# Refining a nanobody against a DUF739 family protein

The target is a DUF739 family protein: MGFDYAKLKGRITEIYGSQSEFAKAMELSERSISLKLNGRVPFSQPEISRALALLNLDVTQASDYFFALKVQ

The starting nanobody, numbered sequentially rather than by an antibody scheme: QVQLQESGGGLVQAGGSLRLSCAASGYTISSILIAWYRQAPGKEREFVAAIFSDGGTYYADSVKGRFTISRDNAKNTVYLQMNSLKPEDTAVYYCAAGPTEYGYQRLYWGQGTQVTVSS

Predicted starting complex, target first:
Amino acid sequence: MGFDYAKLKGRITEIYGSQSEFAKAMELSERSISLKLNGRVPFSQPEISRALALLNLDVTQASDYFFALKVQ
Amino acid sequence: QVQLQESGGGLVQAGGSLRLSCAASGYTISSILIAWYRQAPGKEREFVAAIFSDGGTYYADSVKGRFTISRDNAKNTVYLQMNSLKPEDTAVYYCAAGPTEYGYQRLYWGQGTQVTVSS
């Protein structure tokens, strides 16, 4: 059982249109964002904080976007 | 391989307090995310709180202000101090750790500890 980023991916599309544009805003490579969203590399706490701000989300919403669990 | 053991659950009256412990072995917890989740009968496992290696924390809205996650690196243990407990907090509480360099976005889980809050 691991993290489910489906809601985060949807929000990225809603706000930035693409993972590429989100990566630019995060100051990360497209590869880095792809690896994180596919569960290959973790988000750090500073990265989660930055992402919430960029996506116009409150800190209490972190659970829905970064800590949701995959159904197995 | 990370192994986690929860303890500290039990029966408590509404308004009471409990402190849960998550003791880790096989990995140093100061370098990874540790989180608490809970599962009530018939419900999906839900996020409660998390603590990152740098000490940053996140809480579910339903427990913010009542629960505090903390870490004792010398004991390789994470705690969940639960205050002002409500019947709605009744669940099996699980600690989770990860991800590690040994697994992609995979969390390692303890066996859980039962918390029951009576009115």

Every structure and outcome here is a computed prediction, with no experiment behind it.

## Round 1: Tyr58Phe

The binder's Tyr58, in CDR2, hydrogen-bonds to target Gln45 and packs against Gln45, Ile48, Val59, Ala62 and Phe67. Is Tyr58Phe predicted to bind more strongly or more weakly than our baseline, the starting design?

More strongly, and it becomes the baseline. Phe58 loses the hydrogen bond but keeps the packing, while binder Phe52 picks up target Ser44. The ring probably does the work on this largely hydrophobic patch, leaving the hydroxyl dispensable.

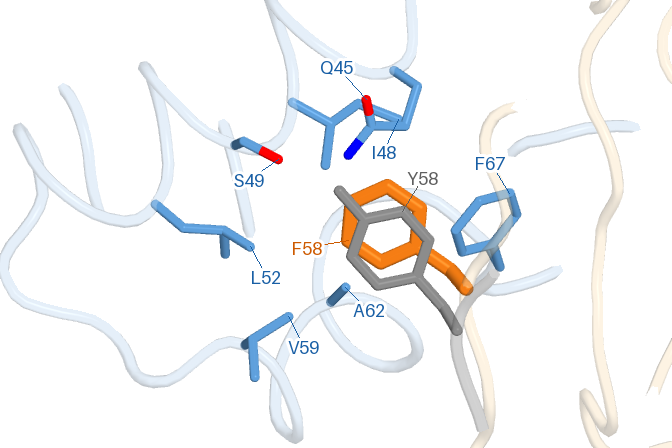
Tyr58Phe, with the old side chain gray, the new one orange and target residues, including Gln45, Ile48 and Phe67, blue. Each close-up shows one of several predicted models, with close polar atoms joined by dashes; the text goes by what most predictions agree on, which may be fewer bonds.

## Round 2: Phe58Val, Gly103Gln and Tyr104Trp

Binder Phe58 covers that patch. In CDR3, Gly103 grazes target Gly39 and Arg40, while Tyr104 forms backbone hydrogen bonds with target Phe3 and Gly39 and packs against both and Pro42. Do Phe58Val, Gly103Gln and Tyr104Trp together lose or gain predicted affinity?

They lose it, so the baseline stays. Val58 reaches only target Phe67, Gln103 has no stable partner, and Trp104 rests on target Arg40; binder Pro99 gains target Phe3. Lost packing and lost backbone bonds could both contribute.

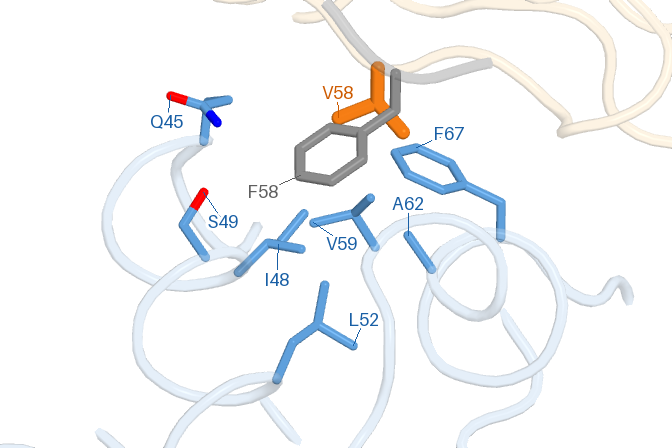
Phe58Val beside target Gln45, Ile48, Val59 and Phe67.

## Round 3: Ala50Gly, Asp54Leu and Gly56Leu

In CDR2, Ala50 touches target Phe67, Asp54 skims target Gln45 and Pro46, and Gly56 brushes that same Gln45. Would Ala50Gly, Asp54Leu and Gly56Leu loosen the modelled grip?

Yes, greatly, and none is kept. Both leucines meet target Gln45, Leu54 with a backbone hydrogen bond, and Leu56 reaches target Val59. But Gly50 loses target Phe67, and binder Phe52, Phe58 and Asp61 lose target Ser44, Gln45 and Thr60, respectively. CDR2 may sit less well, though no single swap can be blamed.

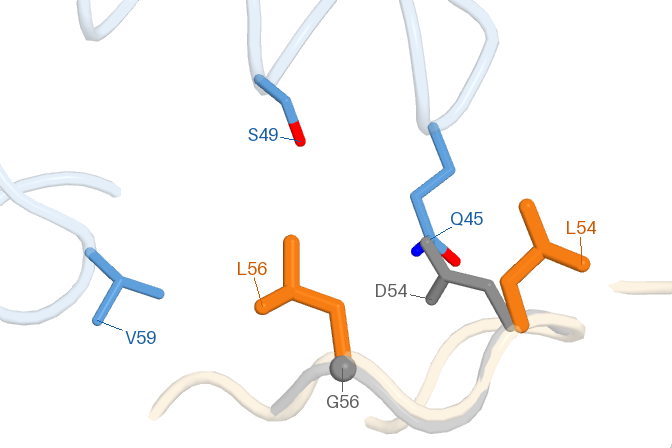
Asp54Leu and Gly56Leu near target Gln45, Ser49 and Val59, with the old binder laid onto the new pose.

## Round 4: Gly56Thr

Binder Gly56 only brushes target Gln45. Is Gly56Thr likely to gain or lose predicted affinity?

Likely to lose a great deal, so glycine stays. Thr56 and binder Asp54 now press on target Gln45, while binder Phe58 loses that contact and Phe52 loses target Ser44. The added side chain may disturb how the rings sit.

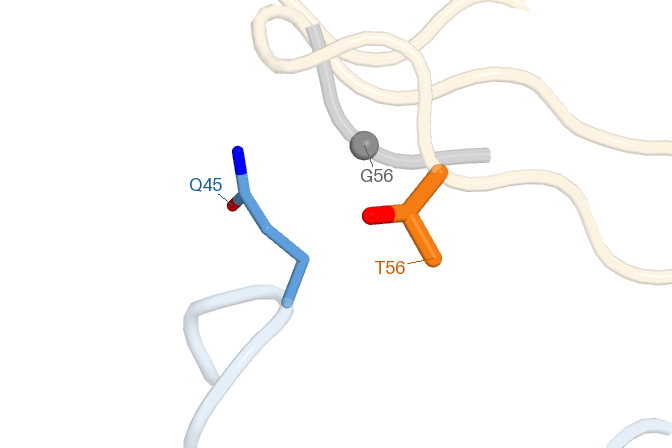
Gly56Thr beside target Gln45.

## Round 5: Gly56Ala

Gly56Ala adds just a methyl group where the binder skirts target Gln45. Is it expected to outperform the baseline at binding?

No, it underperforms and is dropped. Ala56 contacts target Gln45, and binder Phe52 again loses target Ser44. Space may be tight here, or the loop may need a backbone shape that glycine adopts most easily.

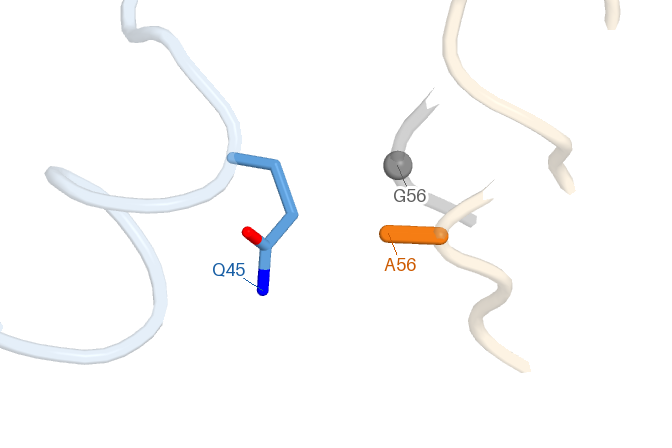
Gly56Ala next to target Gln45.

## Round 6: Phe52Ser

Phe52, in CDR2, lies against target Ser44, Gln45, Ile48 and Phe67. Does Phe52Ser make a stronger or weaker binder?

Far weaker, by prediction, and the baseline stands. The variant cannot be placed reliably on the target, so its contacts are unknown. Presumably a small polar side chain cannot fill the ring's space.

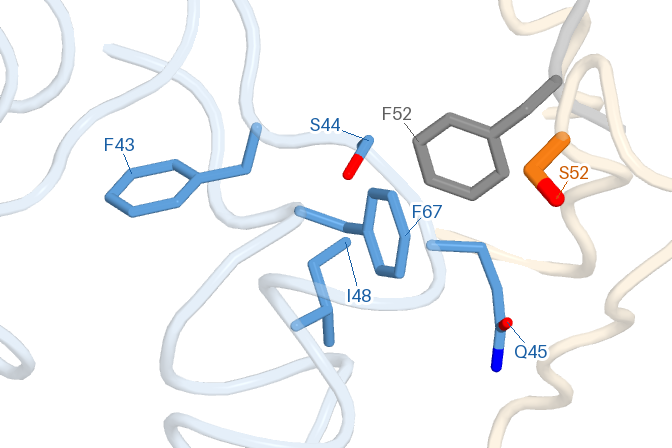
Phe52Ser with target Ser44, Gln45, Ile48 and Phe67.

## Round 7: Phe58Lys

Binder Phe58 spans target Gln45, Ile48, Val59, Ala62 and Phe67. Can you tell whether Phe58Lys loses or gains affinity?

It loses heavily in the prediction and is discarded. No trustworthy bound arrangement emerges, but burying a charge among mostly nonpolar side chains would plausibly be costly.

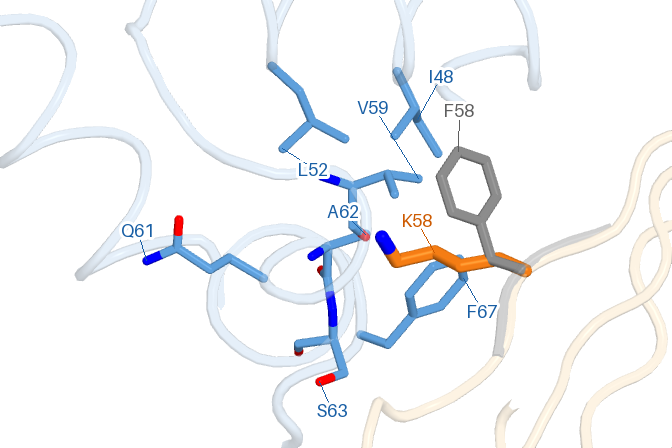
Phe58Lys laid onto the earlier design's pose, near target Ile48, Val59, Ala62 and Phe67.

## Round 8: Phe52Gln

Phe52Gln puts an amide where the binder's ring meets target Ser44, Gln45, Ile48 and Phe67. Would this variant lose grip?

Yes, its computed grip loosens sharply, so Phe52 remains. Gln52 hydrogen-bonds to the backbone of target Phe43 and Gln45 and touches Ser44, but leaves Ile48 and Phe67; binder Phe58 also loses target Val59. The polar bonds apparently cannot repay the lost hydrophobic packing.

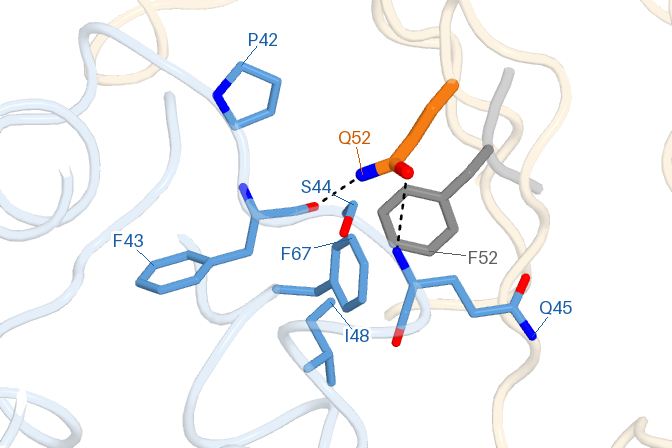
Phe52Gln among target Phe43, Ser44, Gln45, Ile48 and Phe67.

## Round 9: Phe58Arg

Consider binder Phe58 again, seated on target Gln45, Ile48, Val59, Ala62 and Phe67. How would you assess Phe58Arg, as a likely gain or loss of affinity?

A large predicted loss, leaving the baseline unchanged. The variant's placement is too uncertain to read contacts from. As with lysine, a flexible, charged side chain probably suits this greasy patch poorly.

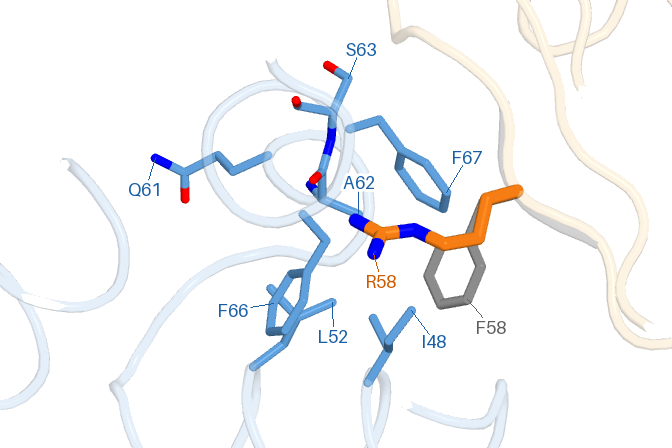
Phe58Arg laid onto the earlier design's pose, near target Ile48, Ala62, Phe66 and Phe67.

## Round 10: Gly98Val

Gly98, in CDR3, makes no lasting contact with the target. Does Gly98Val outperform the baseline in predicted binding?

Yes, and it becomes the new baseline. Val98 packs against target Phe3. Binder Gln105 gains target Phe3 and Pro42 while giving up a hydrogen bond to the backbone of target Asn38. Valine seems to fill unused space beside an aromatic ring, burying more nonpolar surface.

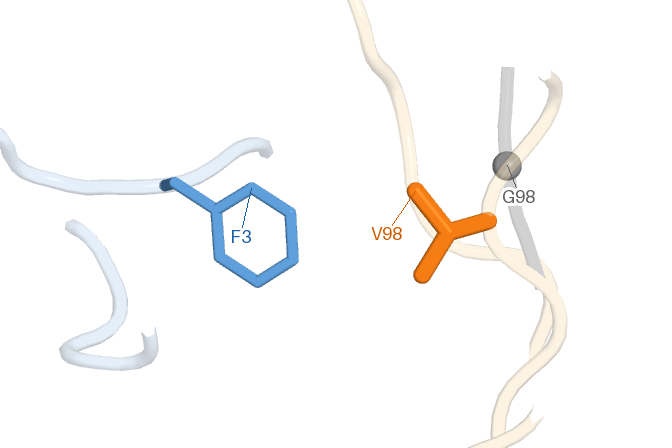
Gly98Val beside target Phe3.

## Round 11: Ile34Met, Asp54Asn and Thr100Val

Ile34, in CDR1, has no regular target partner; Asp54, in CDR2, skims target Gln45 and Pro46; Thr100, in CDR3, rests on target Pro42. Do Ile34Met, Asp54Asn and Thr100Val make a stronger or weaker binder?

Stronger, by prediction, and all three enter the baseline. Met34 still has no partner, Asn54 hydrogen-bonds to target Gln45, and Val100 keeps target Pro42, though binder Leu107 loses its backbone bond to target Met1. Pairing amides or matching valine to nonpolar proline might help, but their effects cannot be separated.

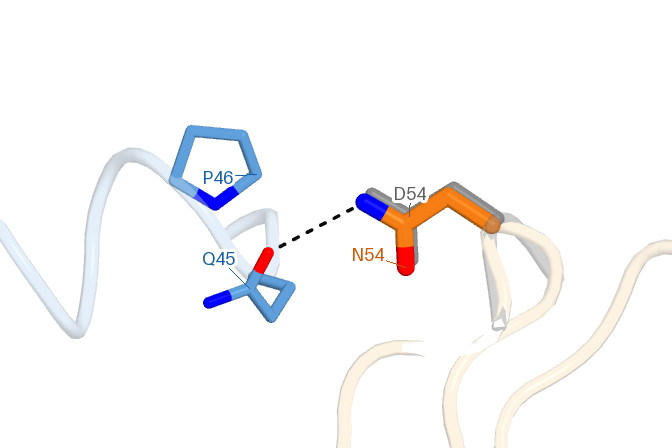
Asp54Asn with target Gln45 and Pro46.

## Round 12: Phe52Leu

Binder Phe52 still touches target Ser44, Gln45, Ile48 and Phe67. Does Phe52Leu, which keeps the position hydrophobic, lose or gain affinity?

It loses much predicted affinity and is set aside. Leu52 holds target Ser44 and Gln45 but misses Ile48 and Phe67, and binder Gln105 loses target Phe3. Leucine appears to lack the necessary reach.

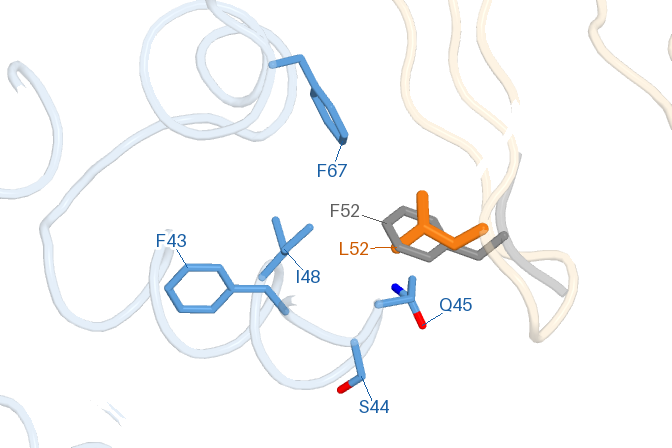
Phe52Leu near target Ser44, Gln45, Ile48 and Phe67.

## Round 13: Gly56Thr

Binder Gly56 still grazes target Gln45, now with binder Asn54 nearby. If Gly56Thr were made in this setting, would it lose grip?

Yes, the modelled grip again loosens greatly, and glycine is retained. Thr56 leans on target Gln45, and Asn54 loses its hydrogen bond to that residue. In both settings, threonine seems to gain its contact at its neighbours' expense.

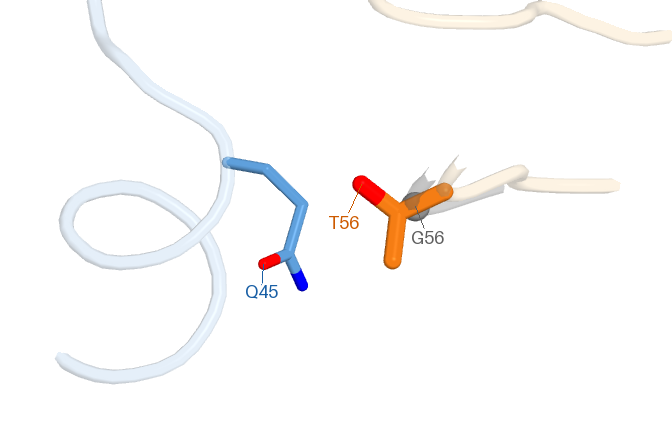
Gly56Thr with target Gln45.

## Round 14: Phe58Tyr

Phe58Tyr restores the hydroxyl to the binder ring covering target Gln45, Ile48, Val59, Ala62 and Phe67. Is it likely to gain or lose affinity?

Likely neither; predicted affinity roughly holds, and the baseline keeps Phe58. Tyr58 retains the packing and hydrogen-bonds to the side chain and backbone of target Gln45, apparently for no net benefit. The contacts do not explain why phenylalanine leads in round 1 yet ties here.

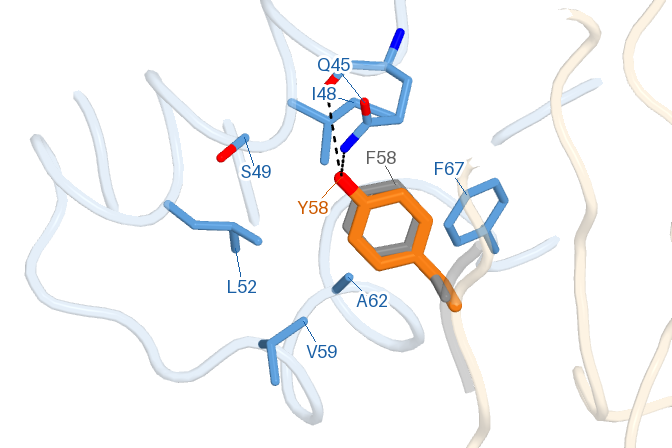
Phe58Tyr among target Gln45, Ile48, Val59 and Phe67.

## Round 15: Val100Gln, Gly103Tyr and Leu107Val

In CDR3, Val100 sits on target Pro42, Gly103 brushes target Gly39 and Arg40, and Leu107 lies against target Gly2 and Phe3. Do Val100Gln, Gly103Tyr and Leu107Val together outperform the baseline at binding?

No, they are predicted to underperform, and none carries forward. Gln100 keeps target Pro42 and Tyr103 meets target Arg40, but Val107 only skims target Met1 and Gly2. Withdrawing from target Phe3 is a plausible cost, although the other swaps may share responsibility.

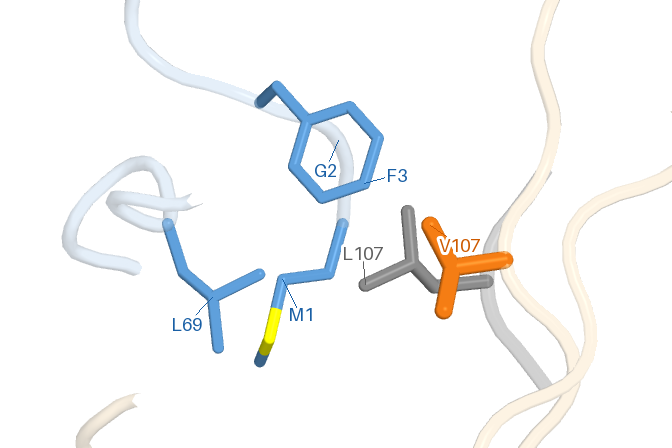
Leu107Val near target Met1, Gly2, Phe3 and Leu69.

## Round 16: Phe58Leu

Phe58Leu places an aliphatic side chain where the binder contacts target Gln45, Ile48, Val59, Ala62 and Phe67. Is the expected binding stronger or weaker?

Weaker, so Phe58 stays. Leu58 reaches only target Ala62 and Phe67; binder Asn54 loses its bond to target Gln45, and binder Lys64 leaves target Thr60. Leucine probably covers too little of the patch.

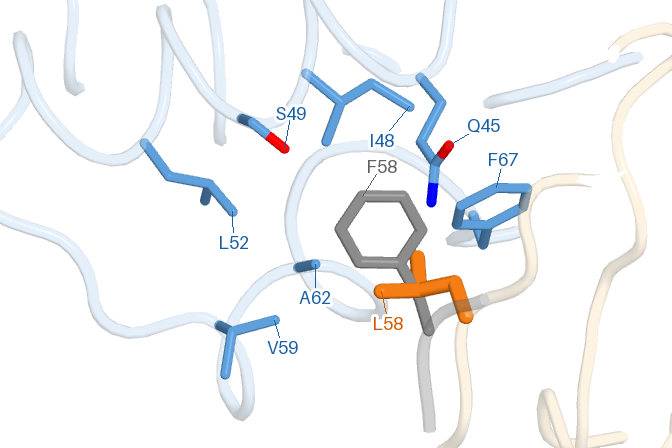
Phe58Leu beside target Ile48, Val59, Ala62 and Phe67.

## Round 17: Phe52Met

Phe52Met offers a long, flexible chain in place of the binder ring touching target Ser44, Gln45, Ile48 and Phe67. Would you say it loses or gains affinity?

The prediction is a large loss, and the baseline holds. Met52 keeps target Gln45 and Phe67 but misses Ser44 and Ile48. A broad, rigid ring seems necessary to span them all.

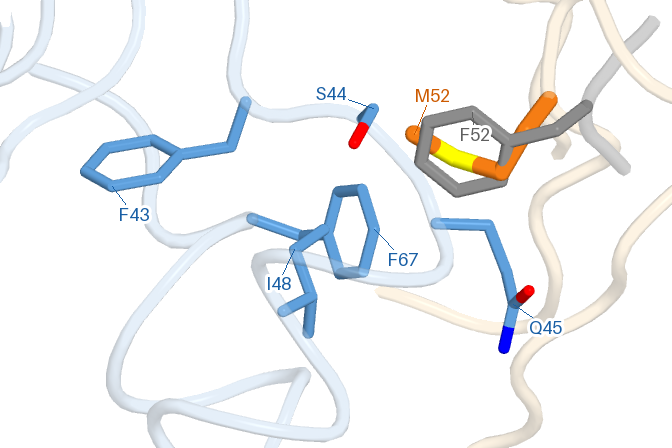
Phe52Met with target Ser44, Gln45, Ile48 and Phe67.

## The resulting design

The best design is the round 11 baseline, carrying Ile34Met, Asp54Asn, Tyr58Phe, Gly98Val and Thr100Val. Its interface is modelled with confidence, and its predicted binding is far better than the starting nanobody's.

Its sequence: QVQLQESGGGLVQAGGSLRLSCAASGYTISSILMAWYRQAPGKEREFVAAIFSNGGTFYADSVKGRFTISRDNAKNTVYLQMNSLKPEDTAVYYCAAVPVEYGYQRLYWGQGTQVTVSS

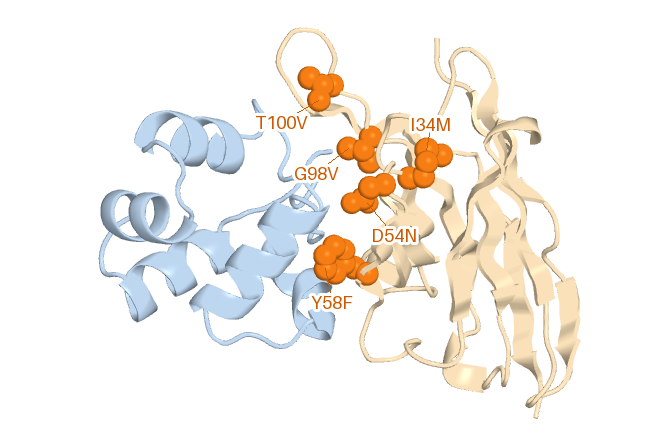
The whole final complex, with the target pale blue, the binder pale orange and side chains that differ from the start as orange spheres.

## What does this target want from a binder?

The predictions favor aromatic rings at binder positions 52 and 58, over the target surface around Gln45, Ile48 and Phe67. Position 52 prefers phenylalanine by a wide margin to every replacement tried, even hydrophobic ones. Position 58 takes phenylalanine or tyrosine, with phenylalanine at least as good. Between them, position 56 does best as glycine.

In CDR3, the predictions favor nonpolar packing against target Phe3, most clearly from binder Val98. Binder Met34, Asn54, Val100 and Leu107 belong to the best design, but are tested only in groups. The framework contacts, including binder Tyr37 and Phe47 on target Phe67, are never varied, so their importance is untested.

The predictions argue against adding a side chain at binder position 56, putting a positive charge or a smaller aliphatic residue at 58, and trading the ring at 52 for hydrogen bonds.